User: How can a small helical protein grip a patch of strands and loops where greasy side chains lie among charged groups and exposed backbone? That is the problem posed by this site on a DUF4926 domain-containing protein from Chroococcales.

The target sequence: MNKPELFDVIELLTDIPEFSLRKGEQGAIIDNYEDGVCSIEFTNKKGETTANCSIPQDKFTVVWSSKTEQWLTPIVPR

The starting minibinder, 68 residues long: PSKEELLARARELVRRMPDNAGGDISELIEEFMEVADELFEFAEEDPEVARELWPMILSVSAREAHQQ

Folding the sequences together gives this model.
């Protein structure tokens, strides 16, 4: 399980209708909160903010690490 | 400059952005956005450029938002 850190890119595992967000949309972590909720910013291709919302960690997965600057391999049992 | 040189520059700028830096990070963000604008043309035709550029744009935008 990839631990979310600041400025990591995440991908939604589910739709979030209240913010018109869909499963598979990618955003980046602005802040981590101690209760397992993160503030996530979603942007368009030009880097303009399209949404900024608090999302529980069980609704997204980290797909790119800001520390290593690398896309993360999905955790797949083999 | 080539797409490879531009990508290397973009990565260098991101590496220089510490979490809590003051005015220097604003200048770094501006330089990054200039490089990203040049890379955008390559990204339209080269999926590998798009794959490398997109997460950096998201991450840099989050860094800017965090400083507010």
């Amino acid at each position: 399980m990839n631990k979310p850190e600041l400025f990591d890119v995440i991908e939604l595992l589910t739709d979030i209708p209240e913010f018109s967000l869909r499963k598979g949309e990618q955003g980046a972590i602005i802040d981590n909160y101690e209760d397992g909720v993160c503030s996530i910013e979603f942007t368009n291709k030009k880097g303009e903010t399209t949404a900024n919302c608090s999302i529980p960690q069980d609704k997204f997965t980290v797909v790119w690490s800001s520390k290593t600057e690398q896309w993360l391999t999905p955790i797949v049992p083999r | 400059p080539s797409k490879e040189e531009l990508l290397a520059r973009a990565r260098e700028l991101v590496r220089r952005m510490p979490d809590n830096a003051g005015g220097d990070i604003s200048e770094l963000i501006e330089e990054f956005m200039e490089v990203a604008d040049e890379l955008f043309e390559f990204a339209e035709e080269d999926p590998e450029v798009a794959r490398e550029l997109w997460p950096m744009i998201l991450s840099v935008s989050a860094r800017e938002a965090h400083q507010q």

Advisor: It has to cover the nonpolar surface while giving partners to any polar groups it shuts away from water. The starting binder lays helix 3 across target Phe7, Val9, Ala28, Ile30, Trp64 and Trp71, while helix 1 reaches target Glu69. All structures and outcomes here come from computation, not laboratory measurement.

User: Each trial mutates the reference, the best binder so far, and is compared with it. The first makes Arg51Met and Ser61Ala in helix 3. Arg51 lies against target Trp71 and hydrogen-bonds to it through its own backbone, while Ser61 hydrogen-bonds to target Glu41. Do these mutations improve recognition of the target?

Advisor: No, predicted recognition is about the same, and the reference stays. Met51 keeps both contacts, plausibly because a backbone bond needs no particular side chain. Ala61 lacks the hydroxyl for target Glu41, and binder Ala62 loses its backbone bond to that residue but gains contact with target Ile30.

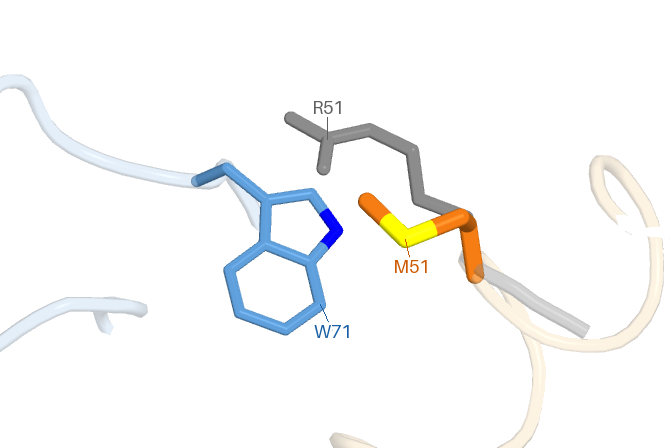
Binder Arg51Met beside target Trp71, with the old side chain gray, the new one orange and the target blue. Here and below, any dashes link polar atoms that lie close in one sampled model; the description keeps to bonds found in a majority of the models.

User: Arg15 in helix 1 forms a salt bridge with target Glu69. Ser59 in helix 3 touches target Trp64 and hydrogen-bonds to the backbone of target Phe7. If the binder carried Arg15His and Ser59Arg, would binding get stronger?

Advisor: No, it is predicted to weaken greatly. His15 hydrogen-bonds to target Glu69 and Arg59 forms a salt bridge with it, but the bond to target Phe7 disappears, along with some neighboring packing. A long arginine may fit poorly where serine reaches the backbone, though neither mutation is tested alone.

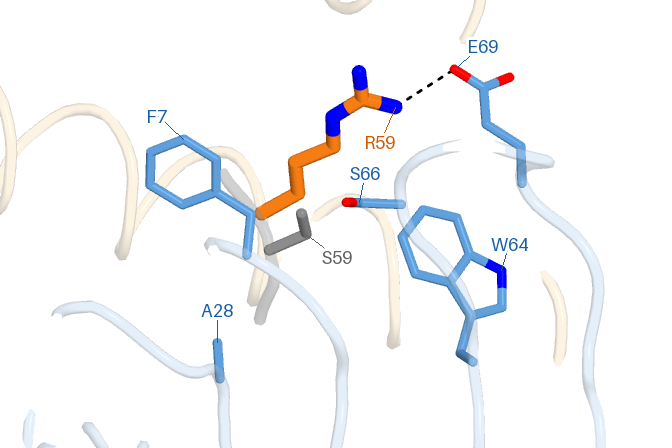
Binder Ser59Arg among target Phe7, Trp64, Ser66 and Glu69.

User: In helix 3, Arg51 meets target Trp71, Pro55 rests against target Trp64 and Trp71, and Ala62 sits on target Ala28 with a backbone bond to target Glu41. Tell me plainly whether Arg51Trp, Pro55Tyr and Ala62Phe together help or harm binding.

Advisor: They harm predicted binding severely. The binder cannot be placed reliably, so there are no new contacts to interpret. Three aromatic rings may simply overcrowd this face of the helix.

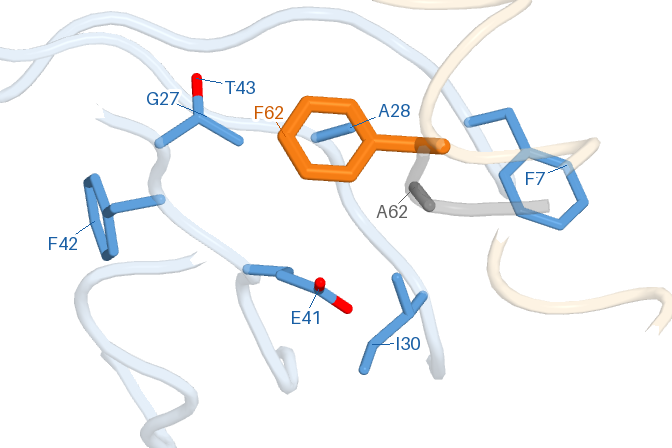
Binder Ala62Phe with target residues including Phe7, Ala28, Ile30 and Glu41.

User: Pro18 in helix 1 has no consistent target contact, and Phe40 in helix 2 only grazes target Lys45. Are Pro18Arg and Phe40Gln likely to make the binder stickier?

Advisor: Yes, it is predicted to be stickier, and both mutations enter the reference. Arg18 forms a salt bridge with target Glu69 and hydrogen-bonds to the backbone of target Ser66. Gln40 only brushes target Lys46, while binder Ala62 gains contact with target Phe7. Arginine's reach and positive charge seem the likelier explanation, but the credit cannot be separated.

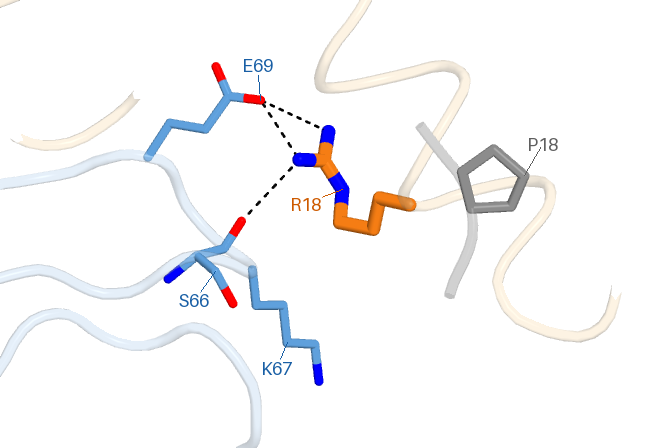
Binder Pro18Arg beside target Ser66, Lys67 and Glu69.

User: Binder Arg15 still pairs with target Glu69, and binder Arg51 with target Trp71. Do Arg15Lys and Arg51Leu confer improved recognition?

Advisor: No, modelled recognition is essentially unaffected, so neither is kept. Lys15 scarcely reaches target Glu69, Leu51 keeps only the backbone bond to target Trp71, and binder Arg18 loses its bond to target Ser66. This suggests that neither replaced arginine is essential here.

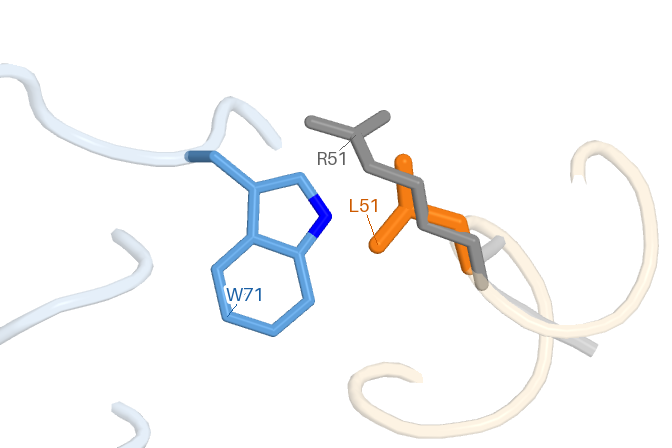
Binder Arg51Leu next to target Trp71.

User: Binder Ala62 nestles against target Phe7 and Ala28. With Ala62Met alone, would binding get stronger?

Advisor: No, it is predicted to weaken sharply, and no trustworthy bound arrangement emerges. This time a single mutation is responsible. Methionine is nonpolar like alanine, so size is the probable trouble: the helix seems to lie close enough to the target to leave room for little beyond a methyl group.

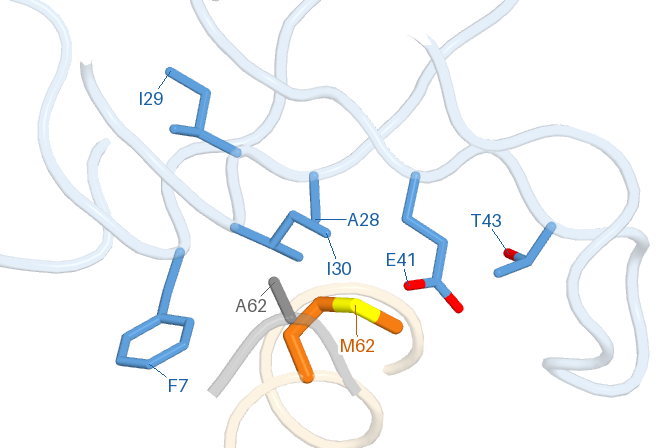
Binder Ala62Met amid target Phe7, Ala28, Ile30 and Glu41.

User: Binder Ser59 touches target Trp64 and bonds to the backbone of target Phe7. Tell me plainly whether Ser59Asn helps or harms.

Advisor: It helps predicted binding and joins the reference. Asn59 keeps both contacts and adds a hydrogen bond to target Ser66, as does binder Arg63. Binder Val14 now touches target Glu69, and binder Arg18 shifts its hydrogen bond from the backbone of target Ser66 to that of Lys67. A compact amide can both donate and accept hydrogen bonds, which probably lets it add a partner without sacrificing the first.

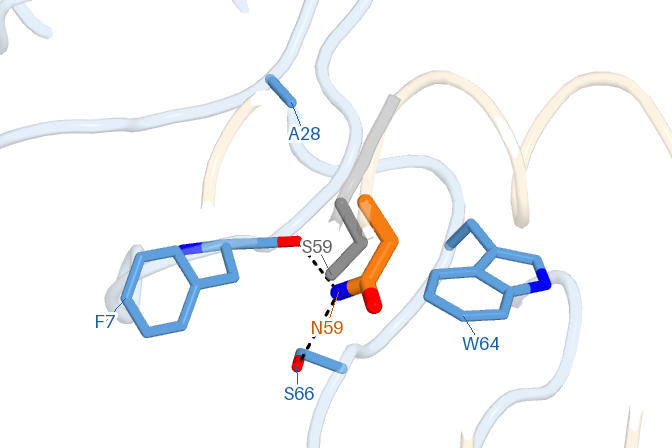
Binder Ser59Asn with target Phe7, Ala28, Trp64 and Ser66.

User: Binder Arg15 now only skims target Glu69, Pro55 lies against target Trp64 and Trp71, and Asn59 holds the contacts just described. Are Arg15Asn, Pro55Trp and Asn59Met likely to make the binder stickier?

Advisor: No, it is expected to be far less sticky. Trp55 adds contacts with target Val9, Gln26 and Val63, but Met59 loses the hydrogen bonds to target Phe7 and Ser66. Asn15 finds no lasting partner, and binder Arg18 lets go of target Lys67. The extra packing apparently cannot repay the lost polar contacts.

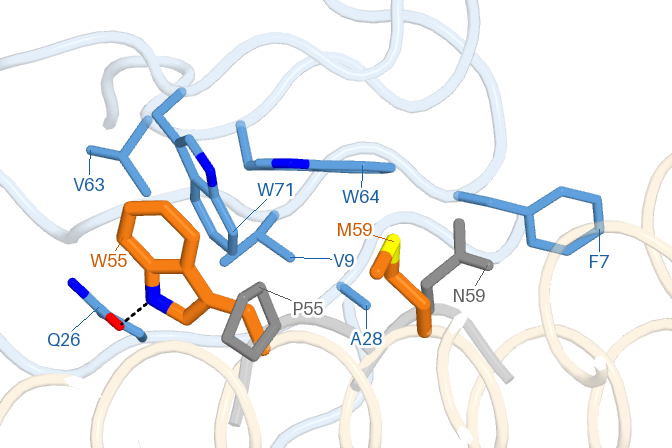
Binder Pro55Trp and Asn59Met with target residues including Phe7, Gln26, Trp64 and Trp71.

User: In helix 3, Arg51 contacts target Trp71, while Glu64 has no regular partner. Do Arg51Tyr and Glu64Asp improve recognition?

Advisor: No, computed recognition is about level, and the reference stands. Tyr51 preserves the packing and backbone bond with target Trp71, and Asp64 stays out of the interface. Binder position 51 again appears tolerant.

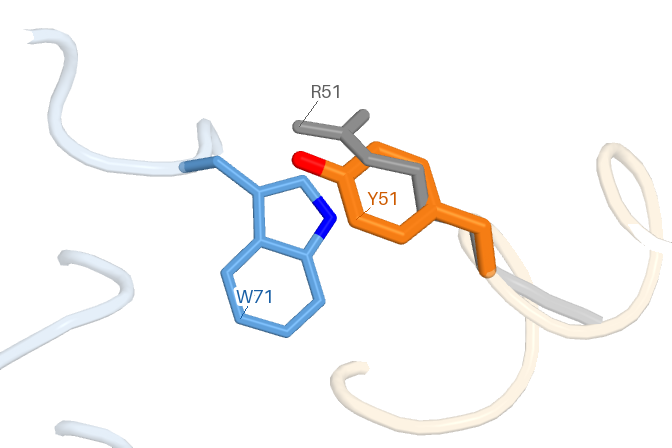
Binder Arg51Tyr alongside target Trp71.

User: Glu12 in helix 1, Met33 in helix 2 and Val60 in helix 3 all lack persistent target contacts. If the binder carried Glu12Gln, Met33Phe and Val60Ala, would binding get stronger?

Advisor: Yes, it is predicted to get stronger, and all three are carried forward. Phe33 lightly brushes target Lys46 and Gly47, while Gln12 and Ala60 remain unengaged. The contacts do not explain the gain.

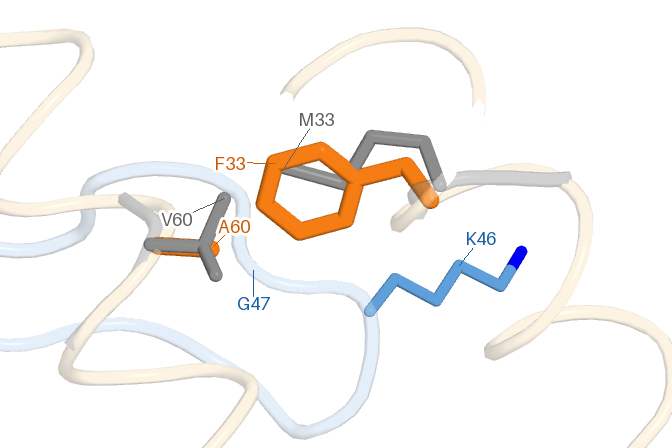
Binder Met33Phe and Val60Ala, shown with target Lys46 and Gly47.

User: Binder Asn59 touches target Trp64 and hydrogen-bonds to target Phe7 and Ser66. Plainly, does the reversal Asn59Ser help or harm?

Advisor: It harms predicted binding, so asparagine stays. Ser59 retains the contacts with target Phe7 and Trp64, but neither it nor binder Arg63 bonds to target Ser66. The comparison now agrees in both directions, suggesting that this small hydrogen-bond network matters.

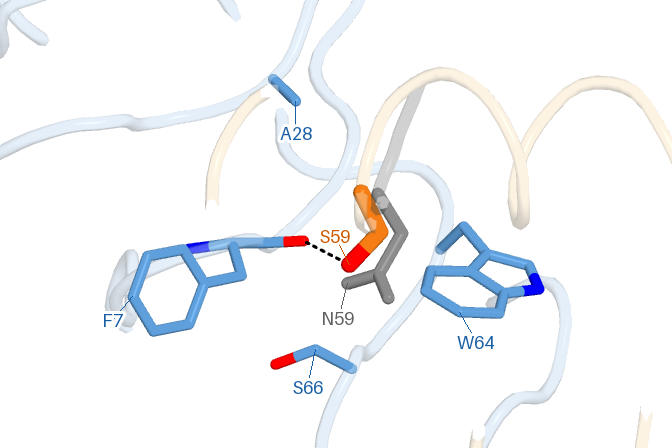
Binder Asn59Ser among target Phe7, Ala28, Trp64 and Ser66.

User: Binder Pro55 sits against target Trp64 and Trp71, and binder Ser61 bonds to target Glu41 and the backbone of target Gly47. Are Pro55Tyr and Ser61Asn likely to make the binder stickier?

Advisor: No, the prediction is much less sticky. Tyr55 spreads onto target Val9, Gln26 and Val63, yet Asn61 keeps only the bond to target Gly47. The backbone bonds from binder Arg51 to target Trp71 and from binder Ala62 to target Glu41 also vanish. The larger side chains may nudge the helix out of its seat.

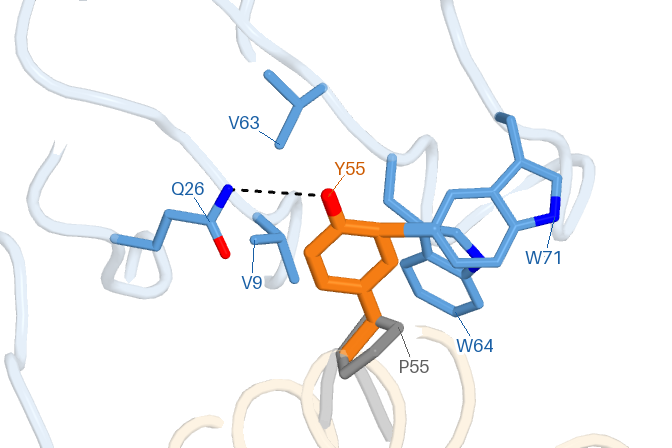
Binder Pro55Tyr with target Val9, Gln26, Val63, Trp64 and Trp71.

User: Trp54 in helix 3 hydrogen-bonds to target Gln26 and leans on target Asn44. Binder Ala62 meets target Phe7, Ala28 and Glu41. Do Trp54His and Ala62Leu confer improved recognition?

Advisor: No, predicted recognition worsens greatly, and the binder's placement becomes uncertain. Leucine probably crowds the same tight spot as methionine and phenylalanine, although losing the tryptophan may contribute.

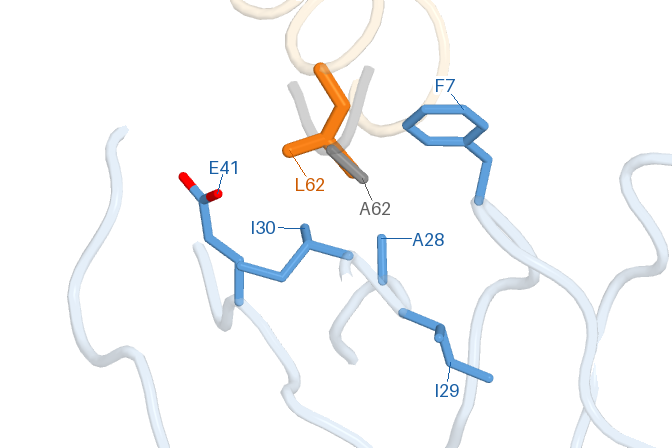
Binder Ala62Leu amid target Phe7, Ala28, Ile29, Ile30 and Glu41.

User: Binder Arg18 engages target Lys67 and Glu69, while binder Phe33 grazes target Lys46 and Gly47. With the reversals Arg18Pro and Phe33Met, would binding get stronger?

Advisor: No, modelled binding weakens a great deal. Pro18 only skims target Phe7, and Met33 hardly reaches target Lys46. Losing arginine's salt bridge, hydrogen bond and packing is the most plausible cause, though the two mutations are not separated.

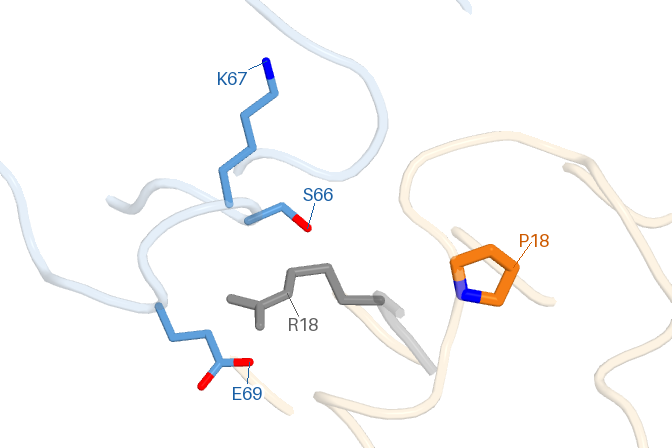
Binder Arg18Pro near target Ser66, Lys67 and Glu69.

User: In helix 3, Leu58 covers target Val9, Gln26, Gly27 and Thr43, while His66 touches target Phe7 and bonds to the backbone of target Ile30. Binder Arg15 brushes target Glu69. Tell me plainly whether Arg15Lys, Leu58Val and His66Gln help or harm.

Advisor: They do substantial harm to predicted binding. Lys15 and Gln66 keep their predecessors' contacts, but Val58 trades target Gln26 and Thr43 for Ala28. Binder Ala62 and Ala65 lose their packing against target Ala28 and Ile30, respectively. Valine, shorter and less suited to helices, may fill leucine's space poorly, but it cannot be blamed alone.

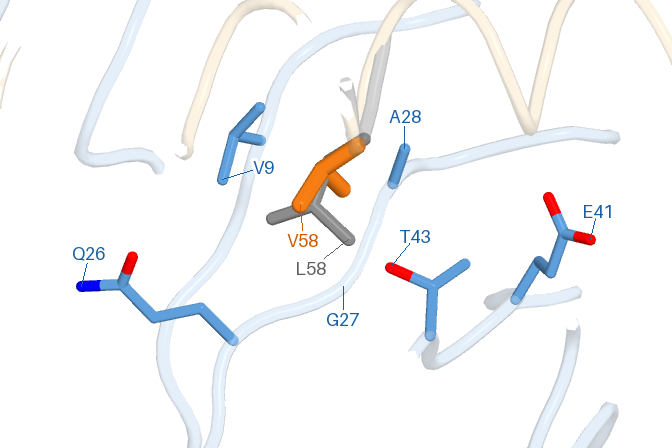
Binder Leu58Val with target residues including Val9, Gln26, Ala28 and Thr43.

User: Binder Arg51 contacts target Trp71, and binder Pro55 contacts target Trp64 and Trp71. Are Arg51Gln and Pro55Ala likely to make the binder stickier?

Advisor: No, it is predicted to be less sticky. Both new residues keep those packing partners, but Gln51 lacks the backbone bond to target Trp71. Since binder position 51 accepts several other residues, the loss of proline's ring is the likelier cause.

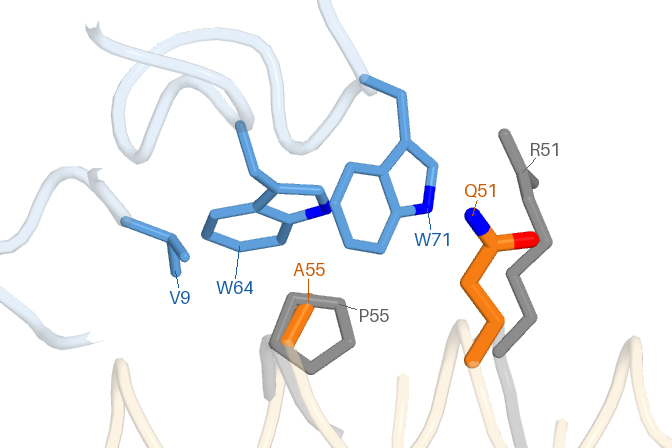
Binder Pro55Ala and Arg51Gln beside target Val9, Trp64 and Trp71.

User: Arg63 in helix 3 lies on target Phe7 and bonds to target Ser66. Binder Arg15 grazes target Glu69, and binder Pro55 meets the same two target tryptophans. Do Arg15Tyr, Pro55Asp and Arg63His improve recognition?

Advisor: No, computed recognition is far poorer, with no dependable picture of the complex. Pressing a charged aspartate against aromatic rings could be costly, though any of the three mutations may contribute.

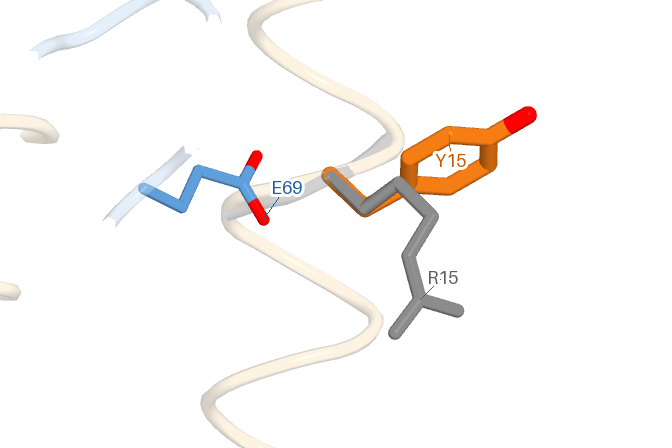
Binder Arg15Tyr near target Glu69, with the variant laid onto the earlier design's pose.

User: Binder Phe33 skims target Lys46 and Gly47, and Ile57 in helix 3 skims those plus target Thr43 and Lys45. Binder Pro55 rests on target Trp64 and Trp71. With Phe33Val, Pro55Ala and Ile57Leu, would binding get stronger?

Advisor: No, it is predicted to weaken markedly. Ala55 still touches both tryptophans, but Val33 has no stable contact and Leu57 only brushes target Lys45. Hydrogen bonds from binder Arg51 to target Trp71 and from binder Ser61 to target Gly47 disappear, as does binder Ala65's contact with target Ile30. Several small changes in shape may together unsettle helix 3.

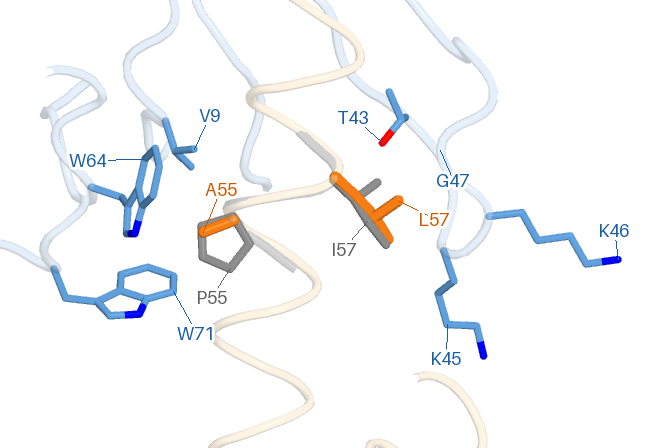
Binder Pro55Ala and Ile57Leu with target residues including Thr43, Lys45, Trp64 and Trp71.

User: Which design is best overall?

Advisor: It is the reference carrying Glu12Gln, Pro18Arg, Met33Phe, Phe40Gln, Ser59Asn and Val60Ala. Its predicted binding is far better than the starting binder's, and its interface is modelled with confidence.

Its sequence: PSKEELLARARQLVRRMRDNAGGDISELIEEFFEVADELQEFAEEDPEVARELWPMILNASAREAHQQ

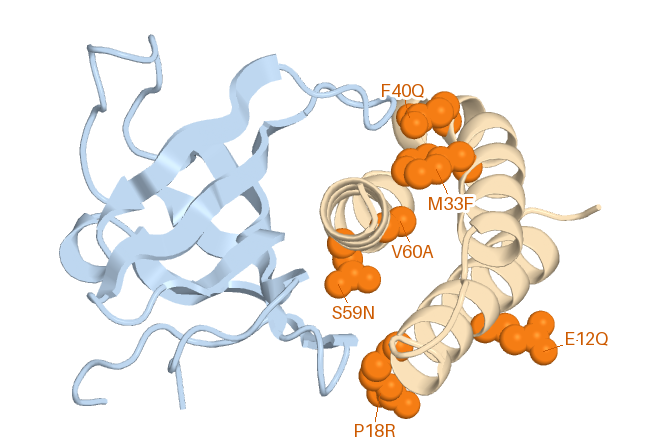
The whole final complex, with the target pale blue, the binder pale orange and side chains that differ from the start as orange spheres.

User: What does this target want from a binder?

Advisor: The predictions favor a closely seated helix 3, with compact Pro55 against target Trp64 and Trp71, Leu58 over target Val9 and Thr43, and tiny Ala62 against target Phe7 and Ala28. The evidence is cleanest for Ala62, since the other two change only alongside other mutations.

Around that core, they favor polar groups with the appropriate reach: Asn59 linking target Ser66 and the backbone of target Phe7, and probably Arg18 extending to target Lys67 and Glu69. Binder Trp54, Ser61, Arg63 and His66 add hydrogen bonds of uncertain individual worth, while binder position 51 accepts arginine, methionine, leucine or tyrosine.

They disfavor bulk at binder position 62, and combinations that replace Pro55, shorten Leu58 or put a long side chain at position 59. On this surface, a larger residue that touches more of the target can still fare worse than a small one that fits.